Designing a nanobody against a putative Se/S carrier protein

A lysine on one of the target's helices offers a binder both a positive charge and a long hydrocarbon stem, beside a hydrophobic patch and an exposed strand edge. The target is a putative Se/S carrier protein-like domain-containing protein from Bacillota, possibly just one domain of it. Every structure and every conclusion about binding here is computed, not measured.

Target sequence: MINQEELYIIVFESTHHAIAGEKIFKESNYKFDVIPTPREITHSCGLSIRFHKDKLNDVKMKMAEGNILIKGIYEIQKIDKDKIIHQVG

Starting nanobody: QVQLVQSGGGLVQAGGSLRLSCAASVRLSSIIWMGWYRQAPGKQRELVADIFGNGYELYADSGKGRFTISRDNAKNTVYLQMNRLKPEDTAVYYCHAFARGGGGGNAWGQGTQVTVSS

This is the structural model for those sequences.
Amino acid sequence: MINQEELYIIVFESTHHAIAGEKIFKESNYKFDVIPTPREITHSCGLSIRFHKDKLNDVKMKMAEGNILIKGIYEIQKIDKDKIIHQVG
Amino acid sequence: QVQLVQSGGGLVQAGGSLRLSCAASVRLSSIIWMGWYRQAPGKQRELVADIFGNGYELYADSGKGRFTISRDNAKNTVYLQMNRLKPEDTAVYYCHAFARGGGGGNAWGQGTQVTVSS
Repeated sequence: MINQEELYIIVFESTHHAIAGEKIFKESNYKFDVIPTPREITHSCGLSIRFHKDKLNDVKMKMAEGNILIKGIYEIQKIDKDKIIHQVG
Repeated sequence: QVQLVQSGGGLVQAGGSLRLSCAASVRLSSIIWMGWYRQAPGKQRELVADIFGNGYELYADSGKGRFTISRDNAKNTVYLQMNRLKPEDTAVYYCHAFARGGGGGNAWGQGTQVTVSS
């Protein structure tokens, strides 16, 4: 079960890259969720991967090694009872 | 394809400082993260530091507290300030960038030697 307070989302350039990214997460035994891409994030590919903040370094390197095309990385922030999605990169 | 051109490095005495620079061929706003890895002879390449598009900085334990990553968006350049250098910091330092979209994705600089003498 993923801690909801410290999460990142990877948004991919295409469904093909989202599927390839998911395979890498599975092969690496990272905890993650595949989610519909949040409406706040413009985009063609409807699938994104949500993962815990402390895995950022491992995840970013795995995506680079796999030549996965990423549209961006976003952080989920809770302010009081609201969720705000903030682009990290 | 993103091109990265490194400068800085060289020979310095232990306790000294060096600043590495890495200029990108694209605006830094097109880059998700950018930073440095290093590789000593006979060792695997390891993370040193990264900076993300929003300014978030990520440091490896080996340089934490001694190294500072920063950027100058006007020059499309990222810097690594290395202070209190130790002989174990001797390595080839590689700039790395990962751009969003079809901007070439994964890019590496040519490498620059840092040698720290006792």

Numbering runs sequentially along each chain, with no antibody scheme. The lysine is target K60, and the nanobody surrounds it with W33, Y37, D50 and F52. Its CDR2 backbone pairs with target V88, while CDR3 reaches target I70 and K71. All mutations are in the nanobody, and each mutant is compared with the reference, the best design so far.

Mutant 1. Per the model, A99M probably lowers affinity sharply. A99, in CDR3, only grazes target I70, yet with methionine no reliable complex emerges. So little contact cannot explain the loss, which may reflect a change in how the loop sits.

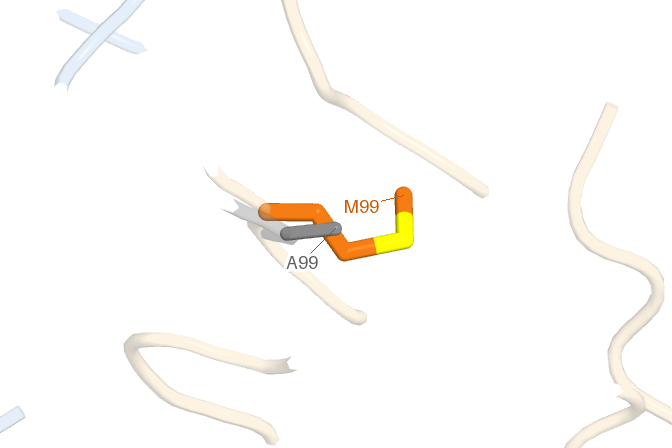
A99M laid onto the reference pose, with the old side chain gray and the new one orange; target residues, blue in close-ups, are too distant to appear here. These views use one predicted model apiece and draw its polar contacts as dashes; a bond that most other predictions lack is treated as absent in the text.

Mutant 2. We look at F52Y, and the predicted call is greatly reduced binding. F52, in CDR2, nestles among target L56, K60 and V88, whereas the tyrosine version has no trustworthy placement. The added hydroxyl may lack room or a polar partner in these largely hydrocarbon surroundings.

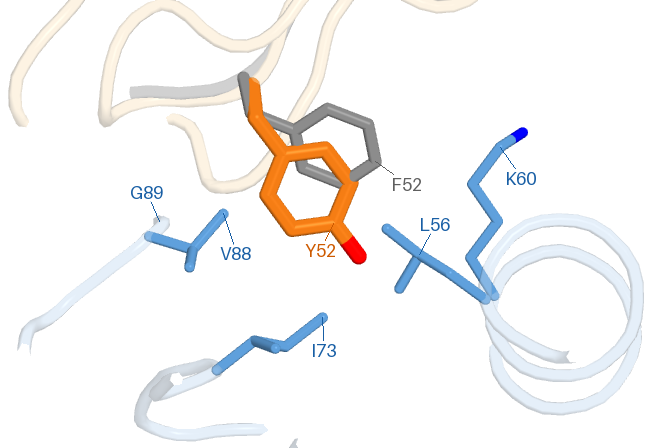
F52Y laid onto the reference pose, with target L56, K60, I73, V88 and G89.

Mutant 3. The predicted consequence of R100S is weakened binding. R100, in CDR3, lies against target K71 and hydrogen-bonds to the backbone of K71 and G89. Serine merely brushes that area. Some packing appears elsewhere, but nanobody G53 and N54 lose their backbone bonds to target V88, suggesting that arginine helps hold the wider interface in register.

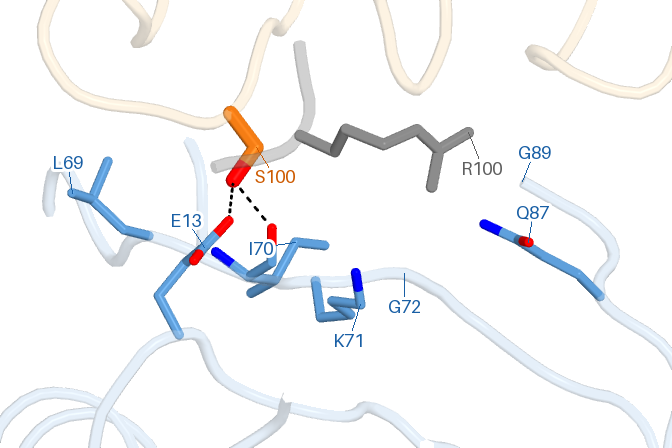
R100S with target E13, L69, I70, K71 and G89.

Mutant 4. I32L probably lowers affinity, according to the model. I32, in CDR1, rests on target I70, I73 and G89, and with leucine the docking becomes uncertain. Both side chains are hydrophobic and equal in size, so the position of the branch seems to matter.

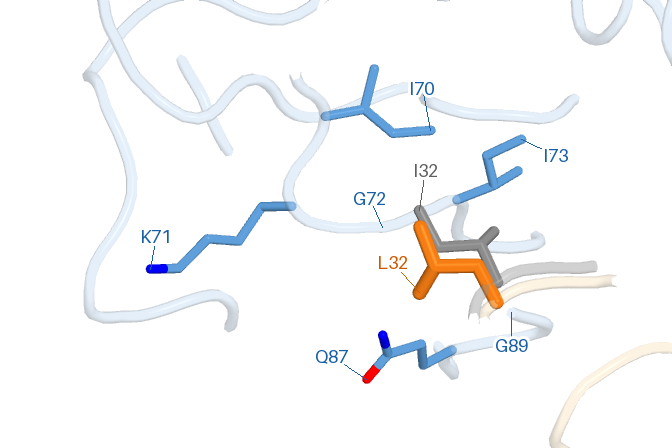
I32L with target I70, I73 and G89.

Mutant 5. For W33D/F98H, the predicted call is much weaker binding. W33 of CDR1 covers target K60 and I73, and F98 of CDR3 covers target A64 and I70. The mutant yields no dependable complex. Making both positions smaller and more polar plausibly strips away hydrophobic contact, though we cannot divide the blame.

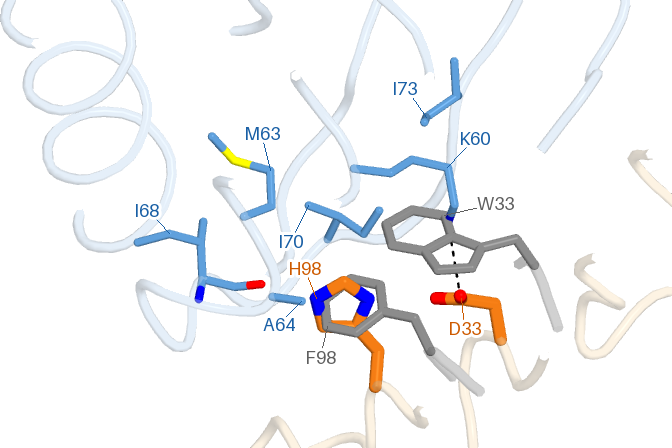
W33D/F98H with target K60, A64, I70 and I73.

Mutant 6. The expected consequence of R100I is severely weakened binding. Isoleucine cannot donate the hydrogen bonds that arginine makes to the backbone of target K71 and G89, and no convincing arrangement is found. Hydrophobic bulk appears to be a poor substitute for polar reach.

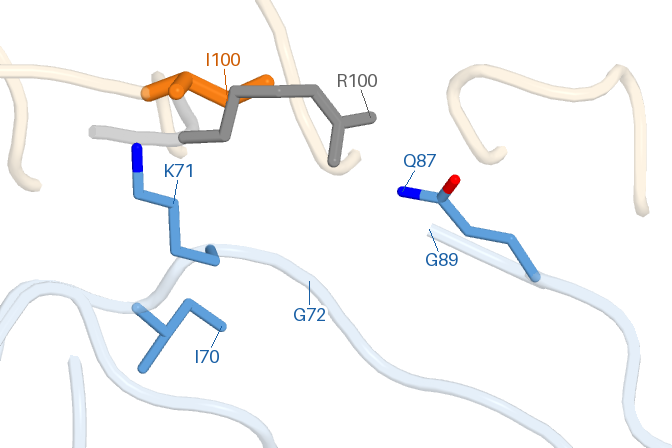
R100I with target I70, K71 and G89.

Mutant 7. Per the model, N54W probably leaves affinity about the same. This CDR2 position retains its packing and backbone bond with target V88, and the ring adds contact with Q87. Nanobody Y56 gains a hydrogen bond to target Y8, while R100 loses its bond to target G89. These changes may cancel, and we retain the starting design.

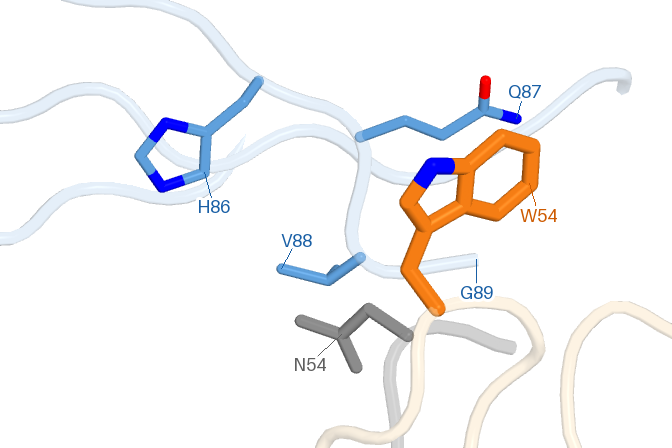
N54W with target H86, Q87, V88 and G89.

Mutant 8. With R100A, the predicted call is a steep fall in binding. Alanine removes both the long stem that lies against target K71 and the tip that can bond to target backbone, leaving the complex unresolved. Three replacements now point to a need for arginine's length and donors, although the contacts do not show why serine costs least.

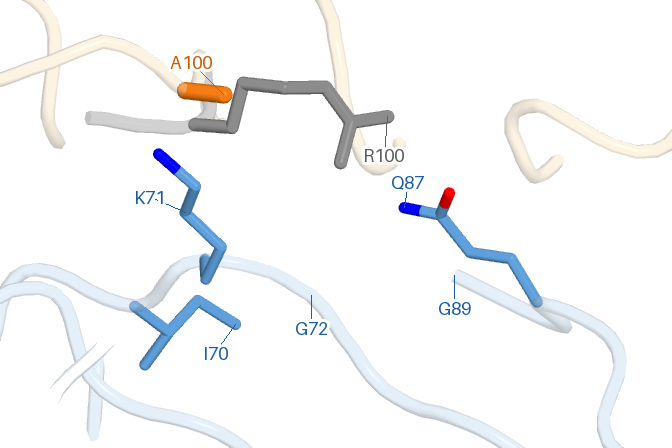
R100A with target I70, K71 and G89.

Mutant 9. The modelled consequence of W33E is far weaker binding. The ring against target K60 and I73 gives way to a carboxylate, and no binding mode is well supported. An acid near lysine may sound attractive, but nanobody D50 already supplies that salt bridge. Position 33 probably serves to cover nonpolar surface.

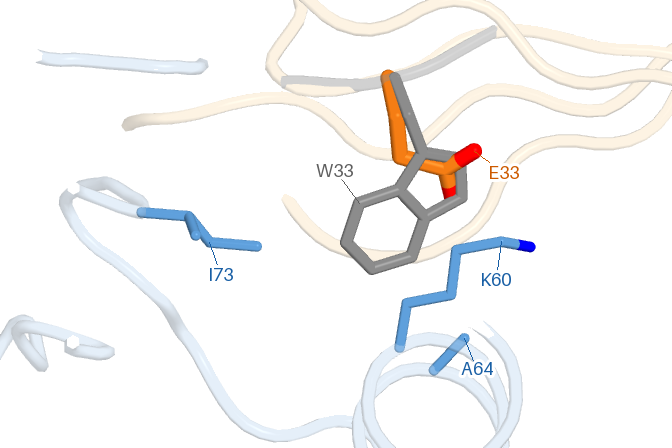
W33E laid onto the reference pose, with target K60, A64 and I73.

Mutant 10. G101R probably does not alter affinity appreciably in the model. The backbone of G101, in CDR3, hydrogen-bonds to target E13 and I70. Arginine only skims E13 and forms no salt bridge. Elsewhere, gains at target Q87 and V88 accompany losses at N57 and G89, and the mutation is not carried forward.

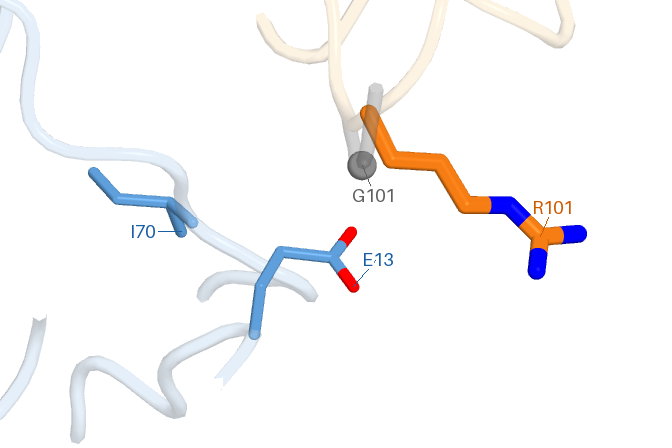
G101R with target E13 and I70.

Mutant 11. We look at L58N, and the predicted call is greatly enhanced binding. L58, in CDR2, simply leans on target N57, whereas asparagine hydrogen-bonds to it. Nearby, nanobody Y56 gains a hydrogen bond to target E75 and packing with E75 and V88. Matching one amide with another apparently helps seat this side of the loop. L58N enters the reference.

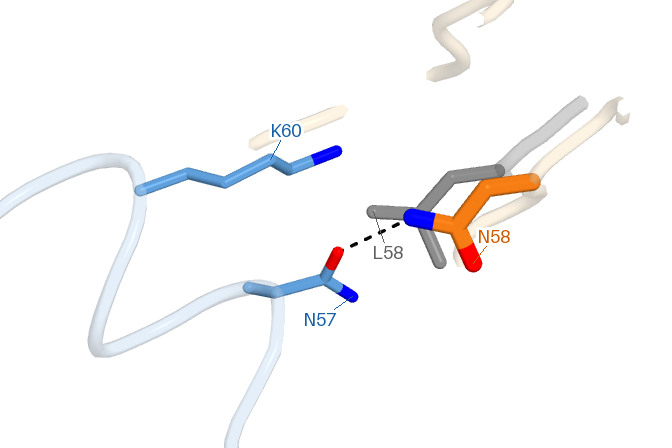
L58N with target N57 and K60.

Mutant 12. The predicted consequence of F98V/G101V is a large loss of binding. F98 spans target M63, A64 and I70, while G101 bonds through its backbone to target E13 and I70. With both valines, the model cannot settle on a complex. Lost aromatic surface or a stiffened loop could be responsible, and neither is tested alone.

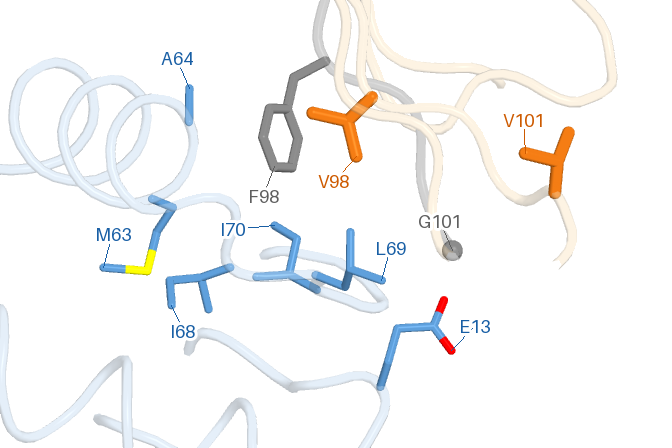
F98V/G101V with target E13, M63, A64 and I70.

Mutant 13. Per the model, W33R probably lowers affinity drastically. Arginine would put a positive charge beside target K60 and give up the broad ring against I73, and no credible docking results. Since glutamate also fares badly, loss of the ring is a likelier common cause than the sign of the charge.

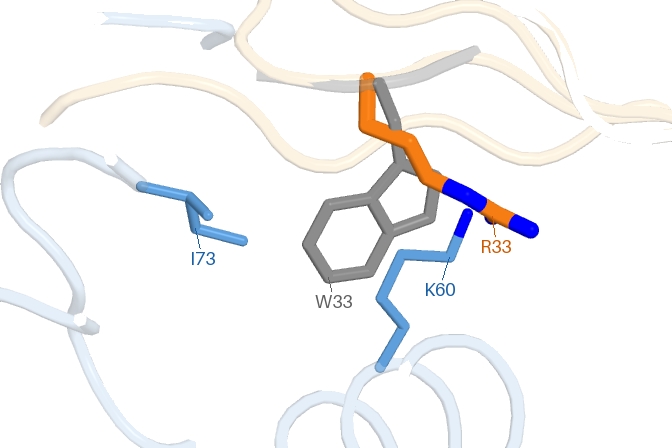
W33R laid onto the reference pose, with target K60 and I73.

Mutant 14. For G105P, the predicted call is enhanced binding. G105, in CDR3, has no lasting contact, but proline settles against target N67 and L69. Nanobody G101 gives up its backbone bond to target I70. The new packing, perhaps with reduced flexibility in this glycine-rich loop, seems to outweigh that loss. G105P joins L58N in the reference.

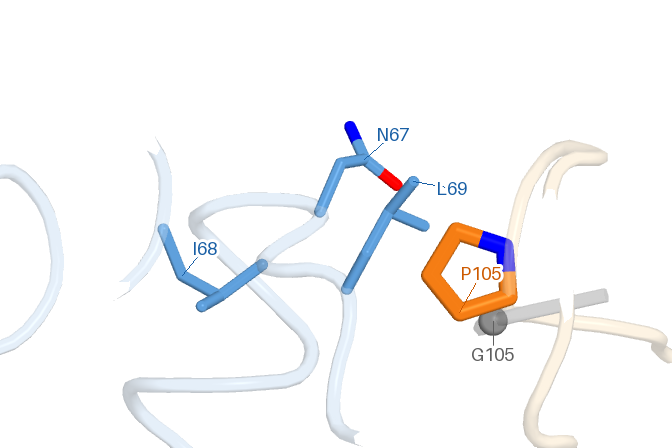
G105P with target N67, I68 and L69.

Mutant 15. The expected consequence of N58D/F98W is much weaker binding. Aspartate loses the hydrogen bond to target N57 and finds no other stable partner. Tryptophan preserves the contacts with target M63, A64 and I70 and reaches K60, while nanobody F52 loses touch with that lysine. Either the missing bond or crowding by the larger ring could be at work.

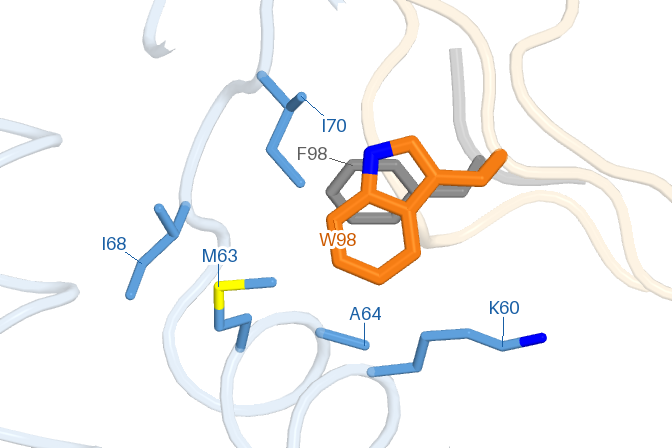
F98W with target K60, M63, A64 and I70.

Mutant 16. N54S/Y56F probably lowers affinity, by the model's account. Serine maintains the contacts with target V88 and adds a hydrogen bond to its backbone. Phenylalanine, lacking the hydroxyl, loses the bond to target E75 along with packing on V88, and only grazes target Y8 and L56. That makes position 56 the likelier cause, though the pair does not prove it.

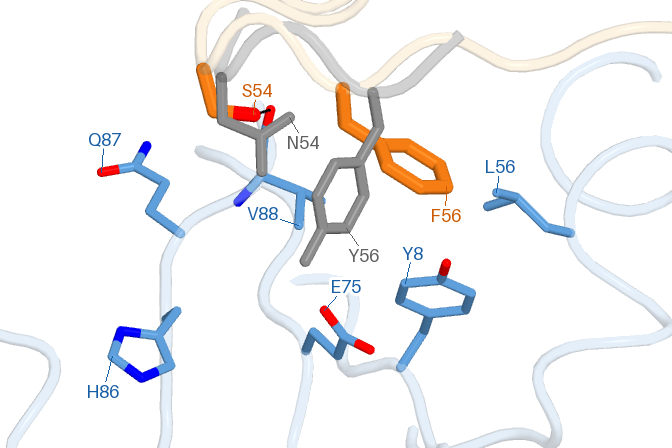
N54S/Y56F with target Y8, L56, E75 and V88.

Mutant 17. We look at N54F, and the predicted call is reduced binding. Like tryptophan earlier, phenylalanine touches target Q87 and V88 and retains the backbone bond. Here, however, nanobody G53 loses its own bond to V88, while F52 gains contact with target G89. Neither ring at position 54 brings a benefit, and this one may disturb the backbone pairing.

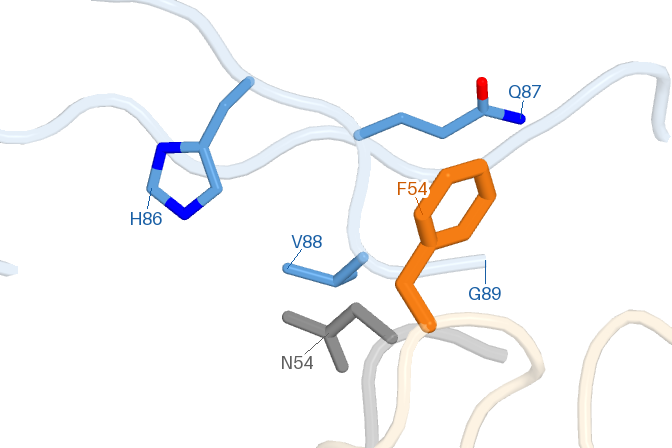
N54F with target H86, Q87, V88 and G89.

Mutant 18. The predicted consequence of Y56K/A99L is strengthened binding. Where tyrosine bonded to target E75 and lay against V88, lysine forms salt bridges with target E6 and E75 and a hydrogen bond to Y8. L99, like the alanine before it, has no persistent contact. Elsewhere, nanobody W33, Y37 and L47 gain contacts along the target helix, while I32, F98 and G101 lose some of theirs. Charge pairing is the likely benefit, but neither mutation is isolated, and the contacts do not explain why leucine is tolerated where methionine earlier was not. Both are carried forward.

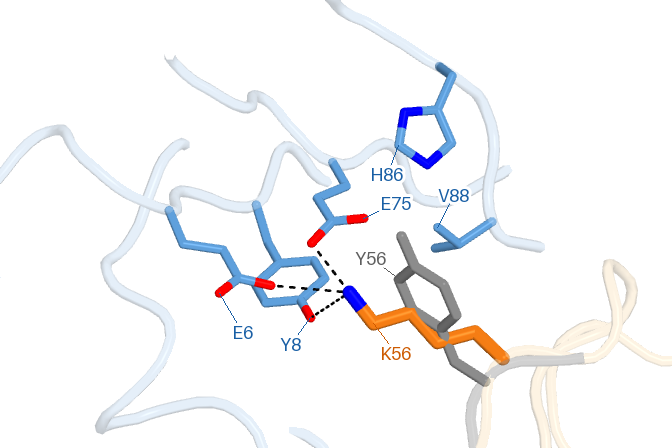
Y56K with target E6, Y8 and E75.

The best design overall carries Y56K/L58N/A99L/G105P. It is predicted to bind far better than the starting nanobody, and its interface is modelled with confidence.

Final nanobody: QVQLVQSGGGLVQAGGSLRLSCAASVRLSSIIWMGWYRQAPGKQRELVADIFGNGKENYADSGKGRFTISRDNAKNTVYLQMNRLKPEDTAVYYCHAFLRGGGGPNAWGQGTQVTVSS

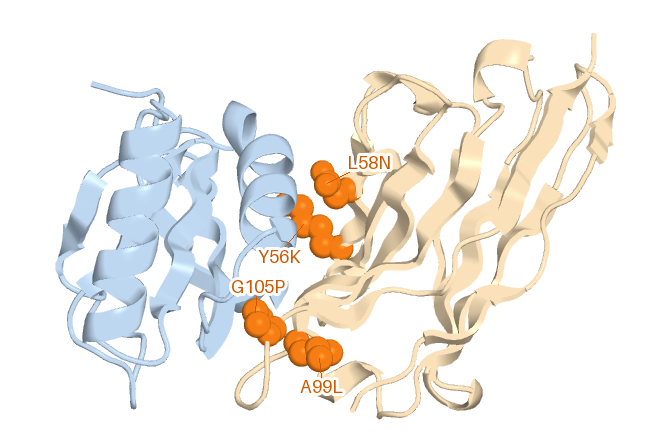
The final complex, with the target pale blue, the nanobody pale orange and the side chains that differ from the start as orange spheres.

What does this target want? The predictions favor a closely fitted hydrophobic center, with nanobody I32, W33, F52 and F98 covering target L56, M63, I70, I73, V88 and the stem of K60, whose charge is met by nanobody D50. They also favor preserving the backbone pairing of G53 and N54 with target V88, and an arginine at 100 that reaches the backbone of target K71 and G89.

Around that center, they favor a neutral amide at 58 for target N57, a proline at 105 against target N67 and L69, and probably a lysine at 56 for the acidic pair E6 and E75. They argue against charge at 33, a hydroxyl on F52, leucine at 32, methionine at 99, and short or nonpolar side chains at 100. Position 98 is safest as phenylalanine, though it changes only in double mutants, and extra bulk at 54 or 101 brings no predicted gain.